A binder for this site on a Synechococcales type II toxin-antitoxin system RelE/ParE family toxin had to satisfy two kinds of chemistry at once. The target's helices and loops presented leucine, isoleucine and aromatic side chains, which favor burial, alongside arginines and aspartates, which are costly to cover without a polar partner.

Target sequence: MDIRLLDAARDDLRNGWIFYERQLVGLGDRFLDAIEADVRFLSLYAGIHSKVDGFHRLLIRRFPFALYYLVEEERIDIYAILDCRRDPLLIRSRLQTDRPNP

The starting design was an 83-residue helical minibinder: SEEEREELNKAYFEALDALKAIRERVRAPLAKLIILVKKTGLSEGEKREIIKKIVRIDEIVTDELDEARKVVDEIYEEIKRAL

Structure prediction before any mutation:
């Protein structure tokens, strides 16, 4: 299954890297590695779990982040990679802006 | 001291890297099992149920490694404050 990061999700990765790298040099790379590893494994089973707020959600357990995605024609489209502690209304607004999900 | 802080950071990353390696070591055969399920003549419903079990194995391992990671983080912060 192919992986596509939407522009907003790509920005989320960069912002996450900056956040963790500021805490400890080298931690940002571990954050990116964790996301990449989880996405690679997800590609084998994406879409088997029900949606939350119109998107499938994957918890990145090593970091308090969640990845929001849809499966379209054998492609995983990643819309957002957001800190789980953020206001749910802000998360929902973000997801509706990138993909108006019916 | 700066040397002690660098030793702490190195040990911290070695611990994180070890936990990552364990998770990757477990995921490799699980990925092979998922691929084999997809090649079977089983119904799509039967395939999905087996794949959910395989993914559950990964979830259990990841949860336990995450708990270990939390303890590593706690130890790191305690030592850092003492240095």

Every structure and binding outcome described here was predicted by computation, and none was measured.

In the starting model, the binder's first helix ran from the target's L24 loop past R30, D33 and D38 to F41 and L44. Its second helix met target F41, Y45, I48, R61 and R62. Each trial made one replacement in the parent, meaning the best design up to that point.

## Trial 1: D58→L

The binder with D58→L was predicted to be a weaker hit than the parent. On the second helix, D58 had rested against target F41, whereas the leucine variant could not be placed reliably on the target. Leucine ordinarily suits an aromatic neighbor, so the aspartate may have contributed through its charge or polarity. D58 was kept.

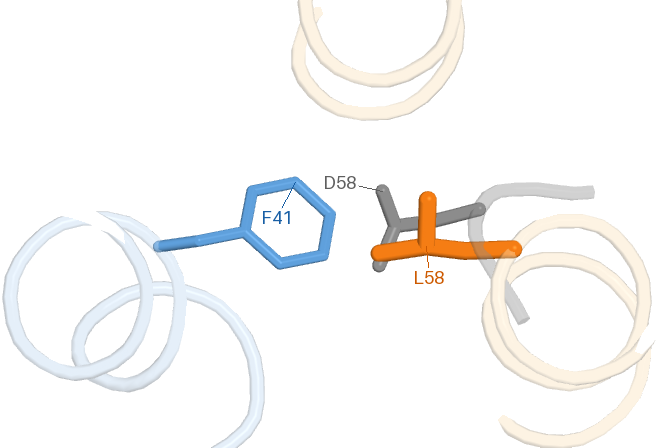
D58→L is shown with the old side chain in gray, the new one in orange and target F41 in blue. In every panel, a dashed line is a polar contact in that particular model; only those that persist from model to model count as bonds in the text.

## Trial 2: R69→Q

With R69→Q, the modelled complex seemed more tightly bound. R69, on the second helix, had donated a hydrogen bond to the backbone of target R62, but had also brought two positive charges close together. Glutamine kept the backbone bond and added one to the R62 side chain. A neutral amide probably helped by exchanging repulsion for a favorable polar contact, and this variant became the parent.

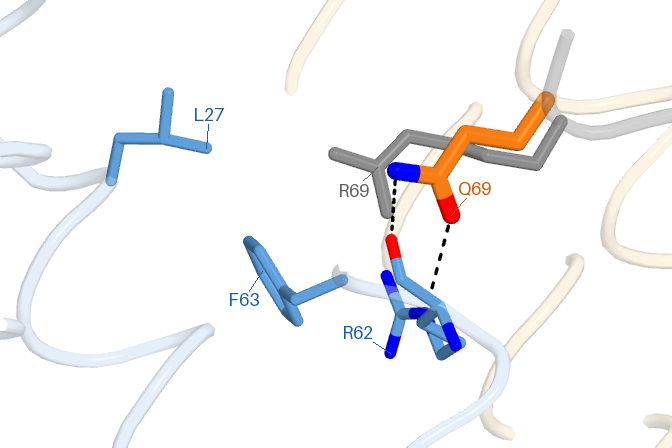
R69→Q is shown beside target L27, R62 and F63.

## Trial 3: R27→K

The binder bearing R27→K was expected to stick to the target far worse than the parent. R27, on the first helix, had formed a salt bridge with target D38 and lain against target F41. With lysine, no dependable binding arrangement emerged. Positive charge alone was apparently insufficient, perhaps because lysine lacks the reach and hydrogen-bonding geometry of arginine's flat guanidinium group. The replacement was discarded.

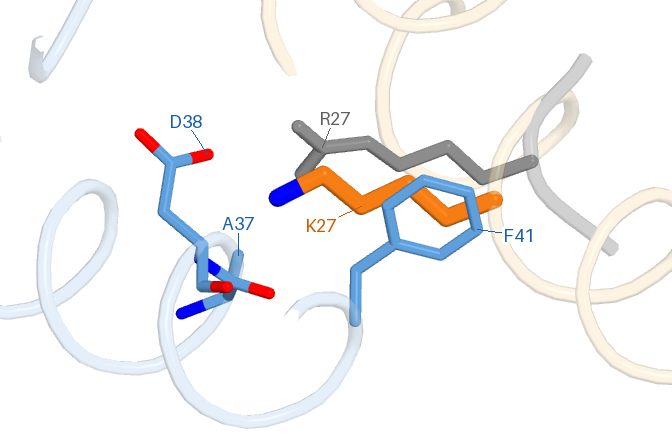
The R27→K variant is laid onto the parent's pose near target A37, D38 and F41.

## Trial 4: Y12→Q

The Y12→Q replacement hurt predicted binding severely. Y12, on the first helix, had covered L24 in a target loop, and the glutamine variant's position on the target was uncertain. A flexible, polar amide was probably a poor substitute for a broad ring against leucine. The parent retained Y12.

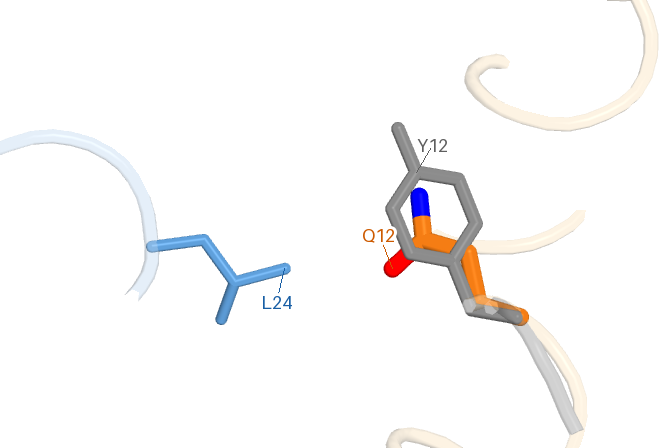
The Y12→Q variant is superimposed on the parent's pose beside target L24.

## Trial 5: F13→M

Computed affinity following F13→M turned out lower. Methionine touched the same target residues as this first-helix phenylalanine had: L24, G26, L27 and R30. Elsewhere, binder N9 gained contact with target L24, while binder R48 lost contact with target I48. The unchanged local partners did not explain the decline, although a rigid ring may have fitted them better than a flexible chain. F13 stayed.

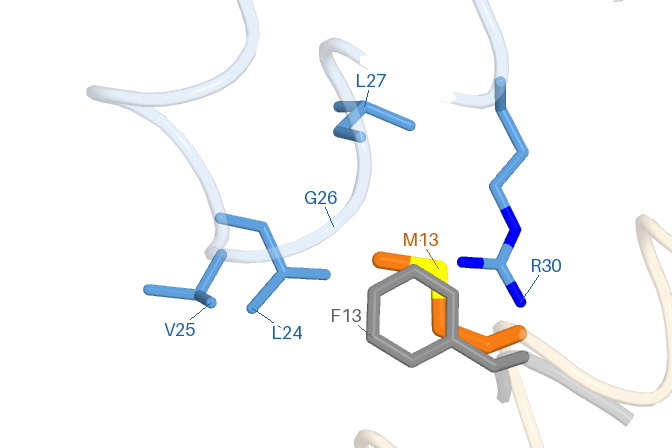
F13→M is shown among target L24, V25, G26, L27 and R30.

## Trial 6: R27→P

R27→P was a heavy loser for predicted binding. The arginine's contacts with target D38 and F41 gave way to a complex that could not be modelled with confidence. Proline cannot form a salt bridge and also tends to disrupt helices, so either effect could have contributed. The parent was unchanged.

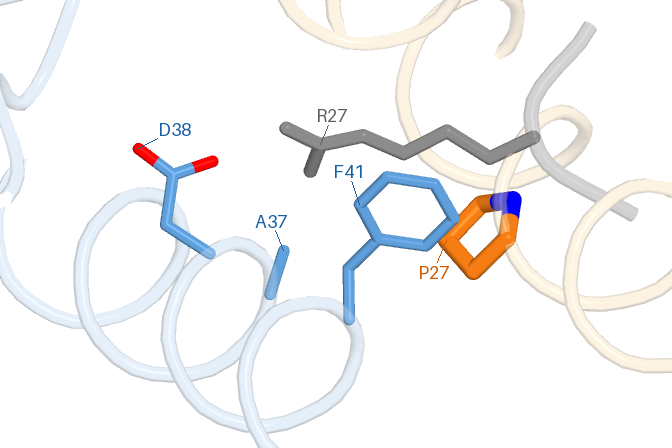
The R27→P variant is overlaid on the parent's pose with target A37, D38 and F41.

## Trial 7: K38→M

The binder with K38→M was predicted to be a hit comparable to the parent. K38, on the first helix, had hydrogen-bonded to the backbone of target L44. Methionine only grazed that residue, while binder I51 gained contact with target Y45. Either the hydrogen bond contributed little or the new packing offset its loss. The replacement was not carried forward.

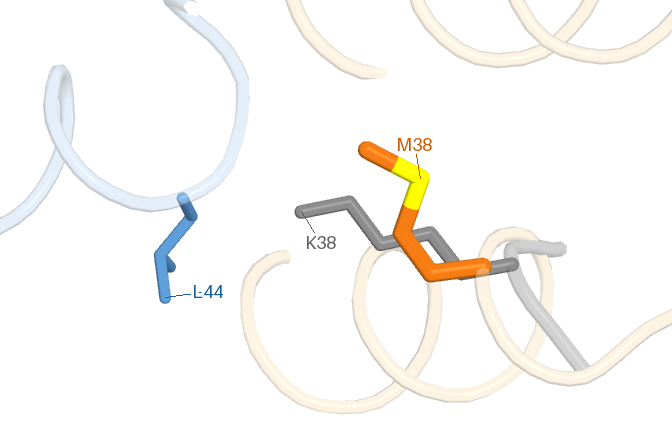
K38→M is shown next to target L44.

## Trial 8: D58→I

With D58→I, the modelled complex seemed more loosely bound. Isoleucine still met target F41, as aspartate had, but binder L30 lost its contact with that ring, and binder K20 gained one with target R62. As with leucine, added hydrophobic surface apparently failed to make up for removing a small, charged side chain. D58 remained.

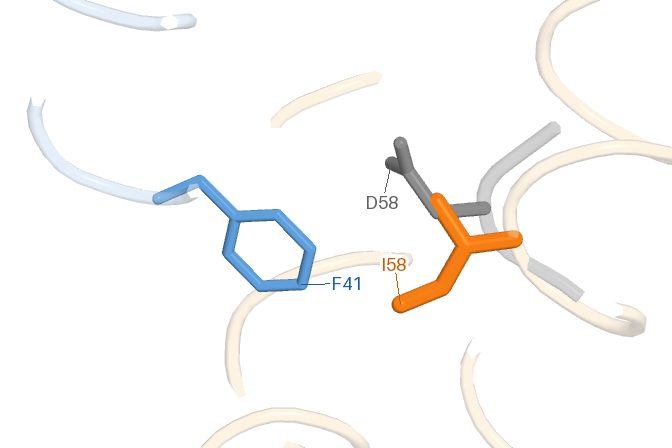
D58→I is shown beside target F41.

## Trial 9: D58→W

The binder bearing D58→W was expected to stick worse than the parent. Tryptophan preserved the contact with target F41, and binder R27, A31 and I51 gained contacts with target A37, F41 and I48, respectively. This extra packing did not account for the outcome. Leucine, isoleucine and tryptophan all removed a carboxylate, which suggested that charge or polarity mattered here, and the aspartate was again kept.

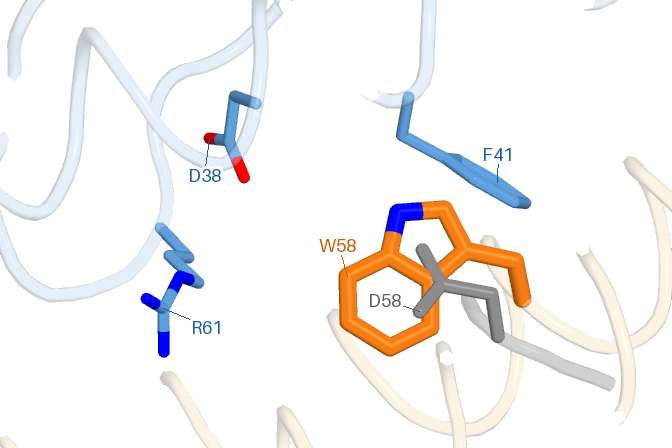
D58→W is shown with target D38, F41 and R61.

## Trial 10: R27→A

The R27→A replacement greatly hurt predicted binding. Alanine had neither the charge to pair with target D38 nor arginine's length to lie along target F41, and the variant found no convincing placement. Because alanine favors helices, the result pointed to loss of the arginine itself as the problem shared with lysine and proline. R27 was retained.

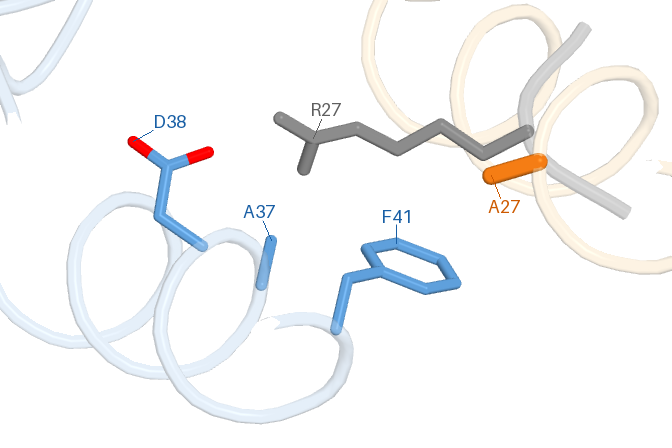
R27→A is shown near target A37, D38 and F41.

## Trial 11: N9→Q

Computed affinity following N9→Q turned out essentially unchanged. N9, early in the first helix, had only brushed target L24, whereas glutamine, longer by a methylene group, settled against it. Contact between a polar side chain and leucine at the interface rim was probably worth little. The parent kept N9.

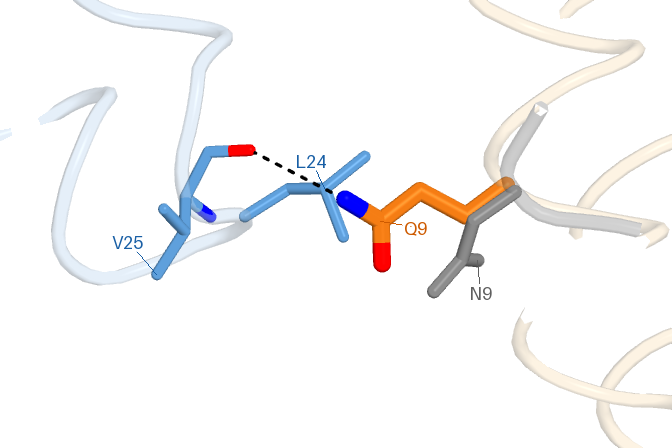
N9→Q is shown beside target L24 and V25.

## Trial 12: D66→M

D66→M counted as neutral for predicted binding. On the second helix, D66 had leaned on target R61 without forming a salt bridge. Methionine maintained that contact, and binder D63 gained packing against the same arginine. The negative charge at position 66 thus seemed dispensable, but a long nonpolar chain offered no net benefit and was not adopted.

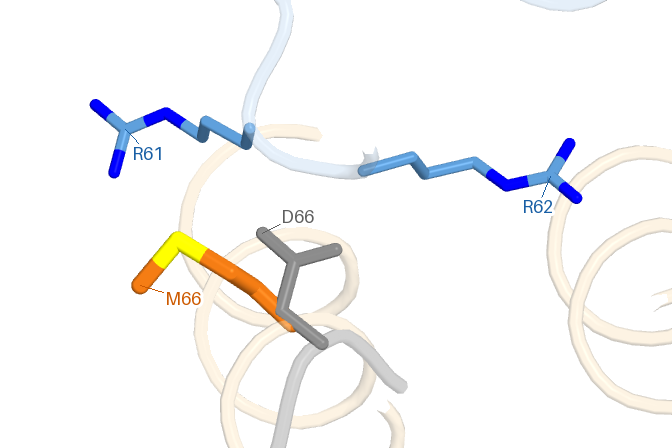
D66→M is shown with target R61 and R62.

## Trial 13: R48→K

The binder with R48→K was modelled as about as strong a hit as the parent. Both side chains reached from the second helix to target I48. The contact probably relied on the aliphatic stretch that arginine and lysine share, unlike the specific pairing made by binder R27. R48 was left in place.

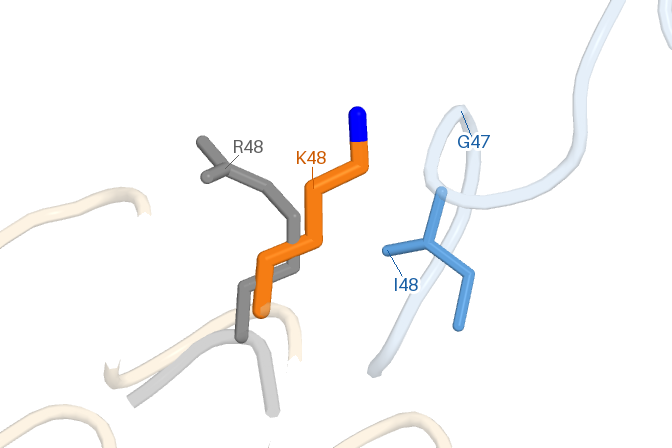
R48→K is shown next to target G47 and I48.

## Trial 14: D66→A

With D66→A, the predicted complex seemed more tightly bound. Alanine still touched target R61, while binder R27 gained packing against target D38 and binder Q69 against target R62. Methionine had also removed the charge, without benefit, so alanine's small size or strong helix preference was the likelier cause. This variant became the parent, carrying R69→Q + D66→A.

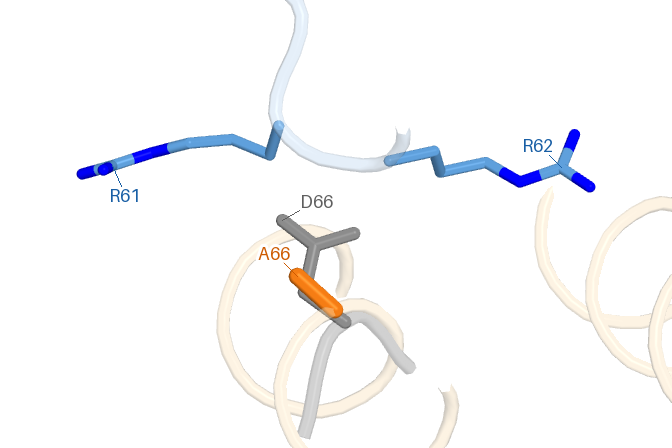
D66→A is shown beside target R61 and R62.

## Trial 15: Y76→M

The binder bearing Y76→M was expected to stick about as well as the parent. Y76, late in the second helix, had made only glancing contact with target L24, and methionine had no persistent partner on the target. There was apparently little to lose at this peripheral position. The replacement was not kept.

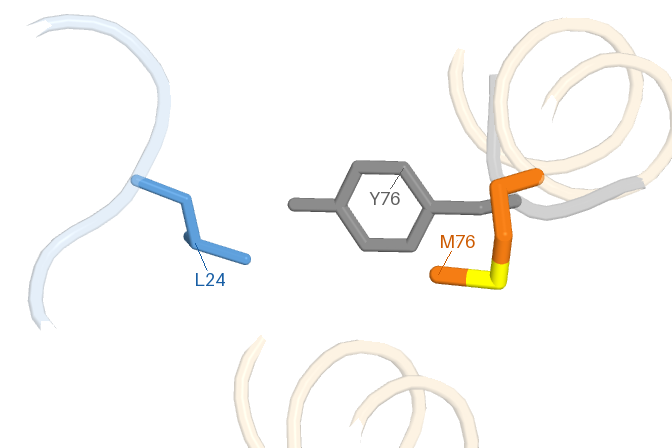
Y76→M is shown with target L24.

## Trial 16: I34→S

The I34→S replacement hurt modelled binding badly. I34, on the first helix, had made a hydrophobic contact with target L44, which the short, polar serine did not sustain. Binder R27 also lost packing against target D38. New contacts from binder I51 to target I48 and binder A66 to target R62 apparently could not compensate for uncovering L44, and I34 stayed.

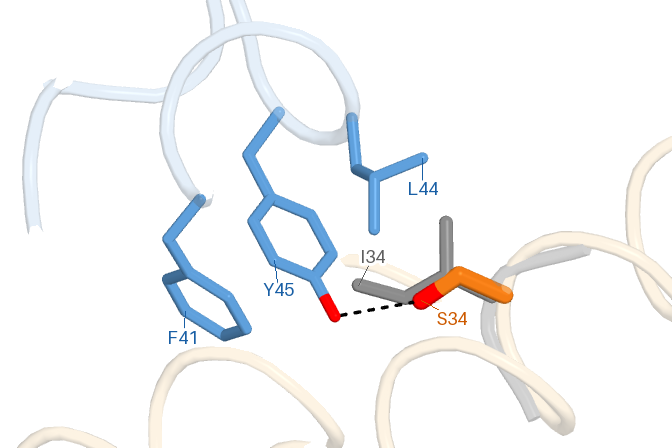
I34→S is shown near target F41, L44 and Y45.

## Trial 17: T62→G

Computed affinity following T62→G turned out much higher. On the second helix, T62 had pressed against target R61, which glycine scarcely reached. Binder V55 gained packing against target H49 and binder D63 against target R61, although binder R23 lost its salt bridge to target D38. Glycine usually destabilizes a helix, but removing the branched threonine may have made room for R61 and let the helix sit more favorably. The replacement was carried forward.

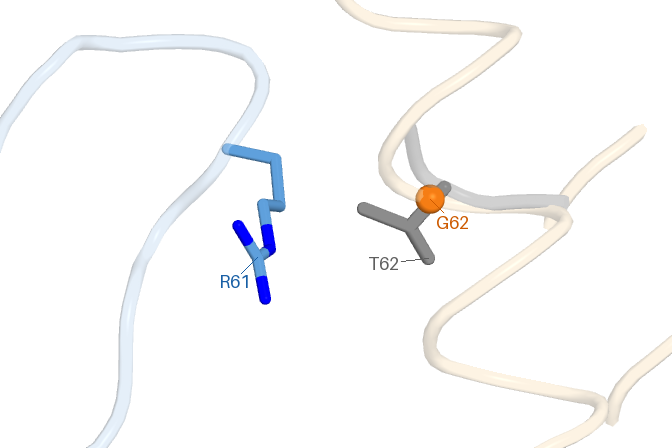
T62→G is shown beside target R61.

## The resulting design

The best design overall carried T62→G + D66→A + R69→Q and was predicted to bind far better than the starting design, with a confidently modelled interface.

Final sequence: SEEEREELNKAYFEALDALKAIRERVRAPLAKLIILVKKTGLSEGEKREIIKKIVRIDEIVGDELAEAQKVVDEIYEEIKRAL

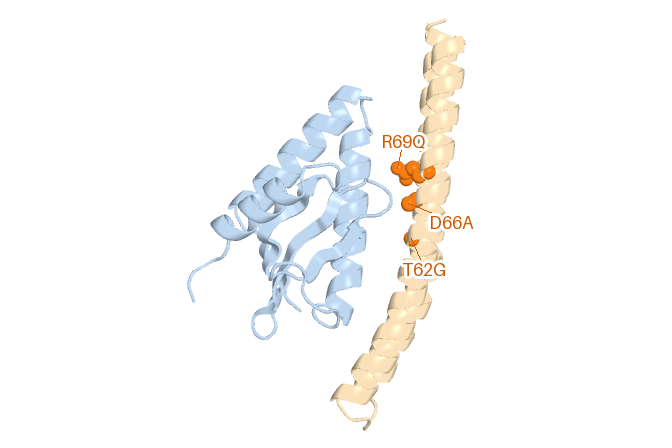
The whole final complex is shown with the target in pale blue, the binder in pale orange and the side chains that differ from the start as orange spheres.

On the binder's first helix, the predictions favored aromatic rings at positions 12 and 13 against the target's L24 region, arginine at 27 against target D38 and F41, and a hydrophobic side chain such as isoleucine at 34 against target L44. They disfavored every replacement tried at these positions, even lysine for arginine. Salt bridges from binder D17, K20 and D63 to target R30, D33 and R61, respectively, also featured in the final model, as did packing by binder L30, I51, K52 and V55, but these positions were not varied. Binder positions 9, 38, 48 and 76 tolerated the replacements tried without gain.

On the second helix, the predictions favored aspartate at 58 and small or neutral residues facing target R61 and R62: glycine at 62, alanine at 66 and a hydrogen-bonding glutamine at 69. The features they argued against were a larger hydrophobic side chain at binder position 58, bulk at binder position 62 and positive charge beside target R62.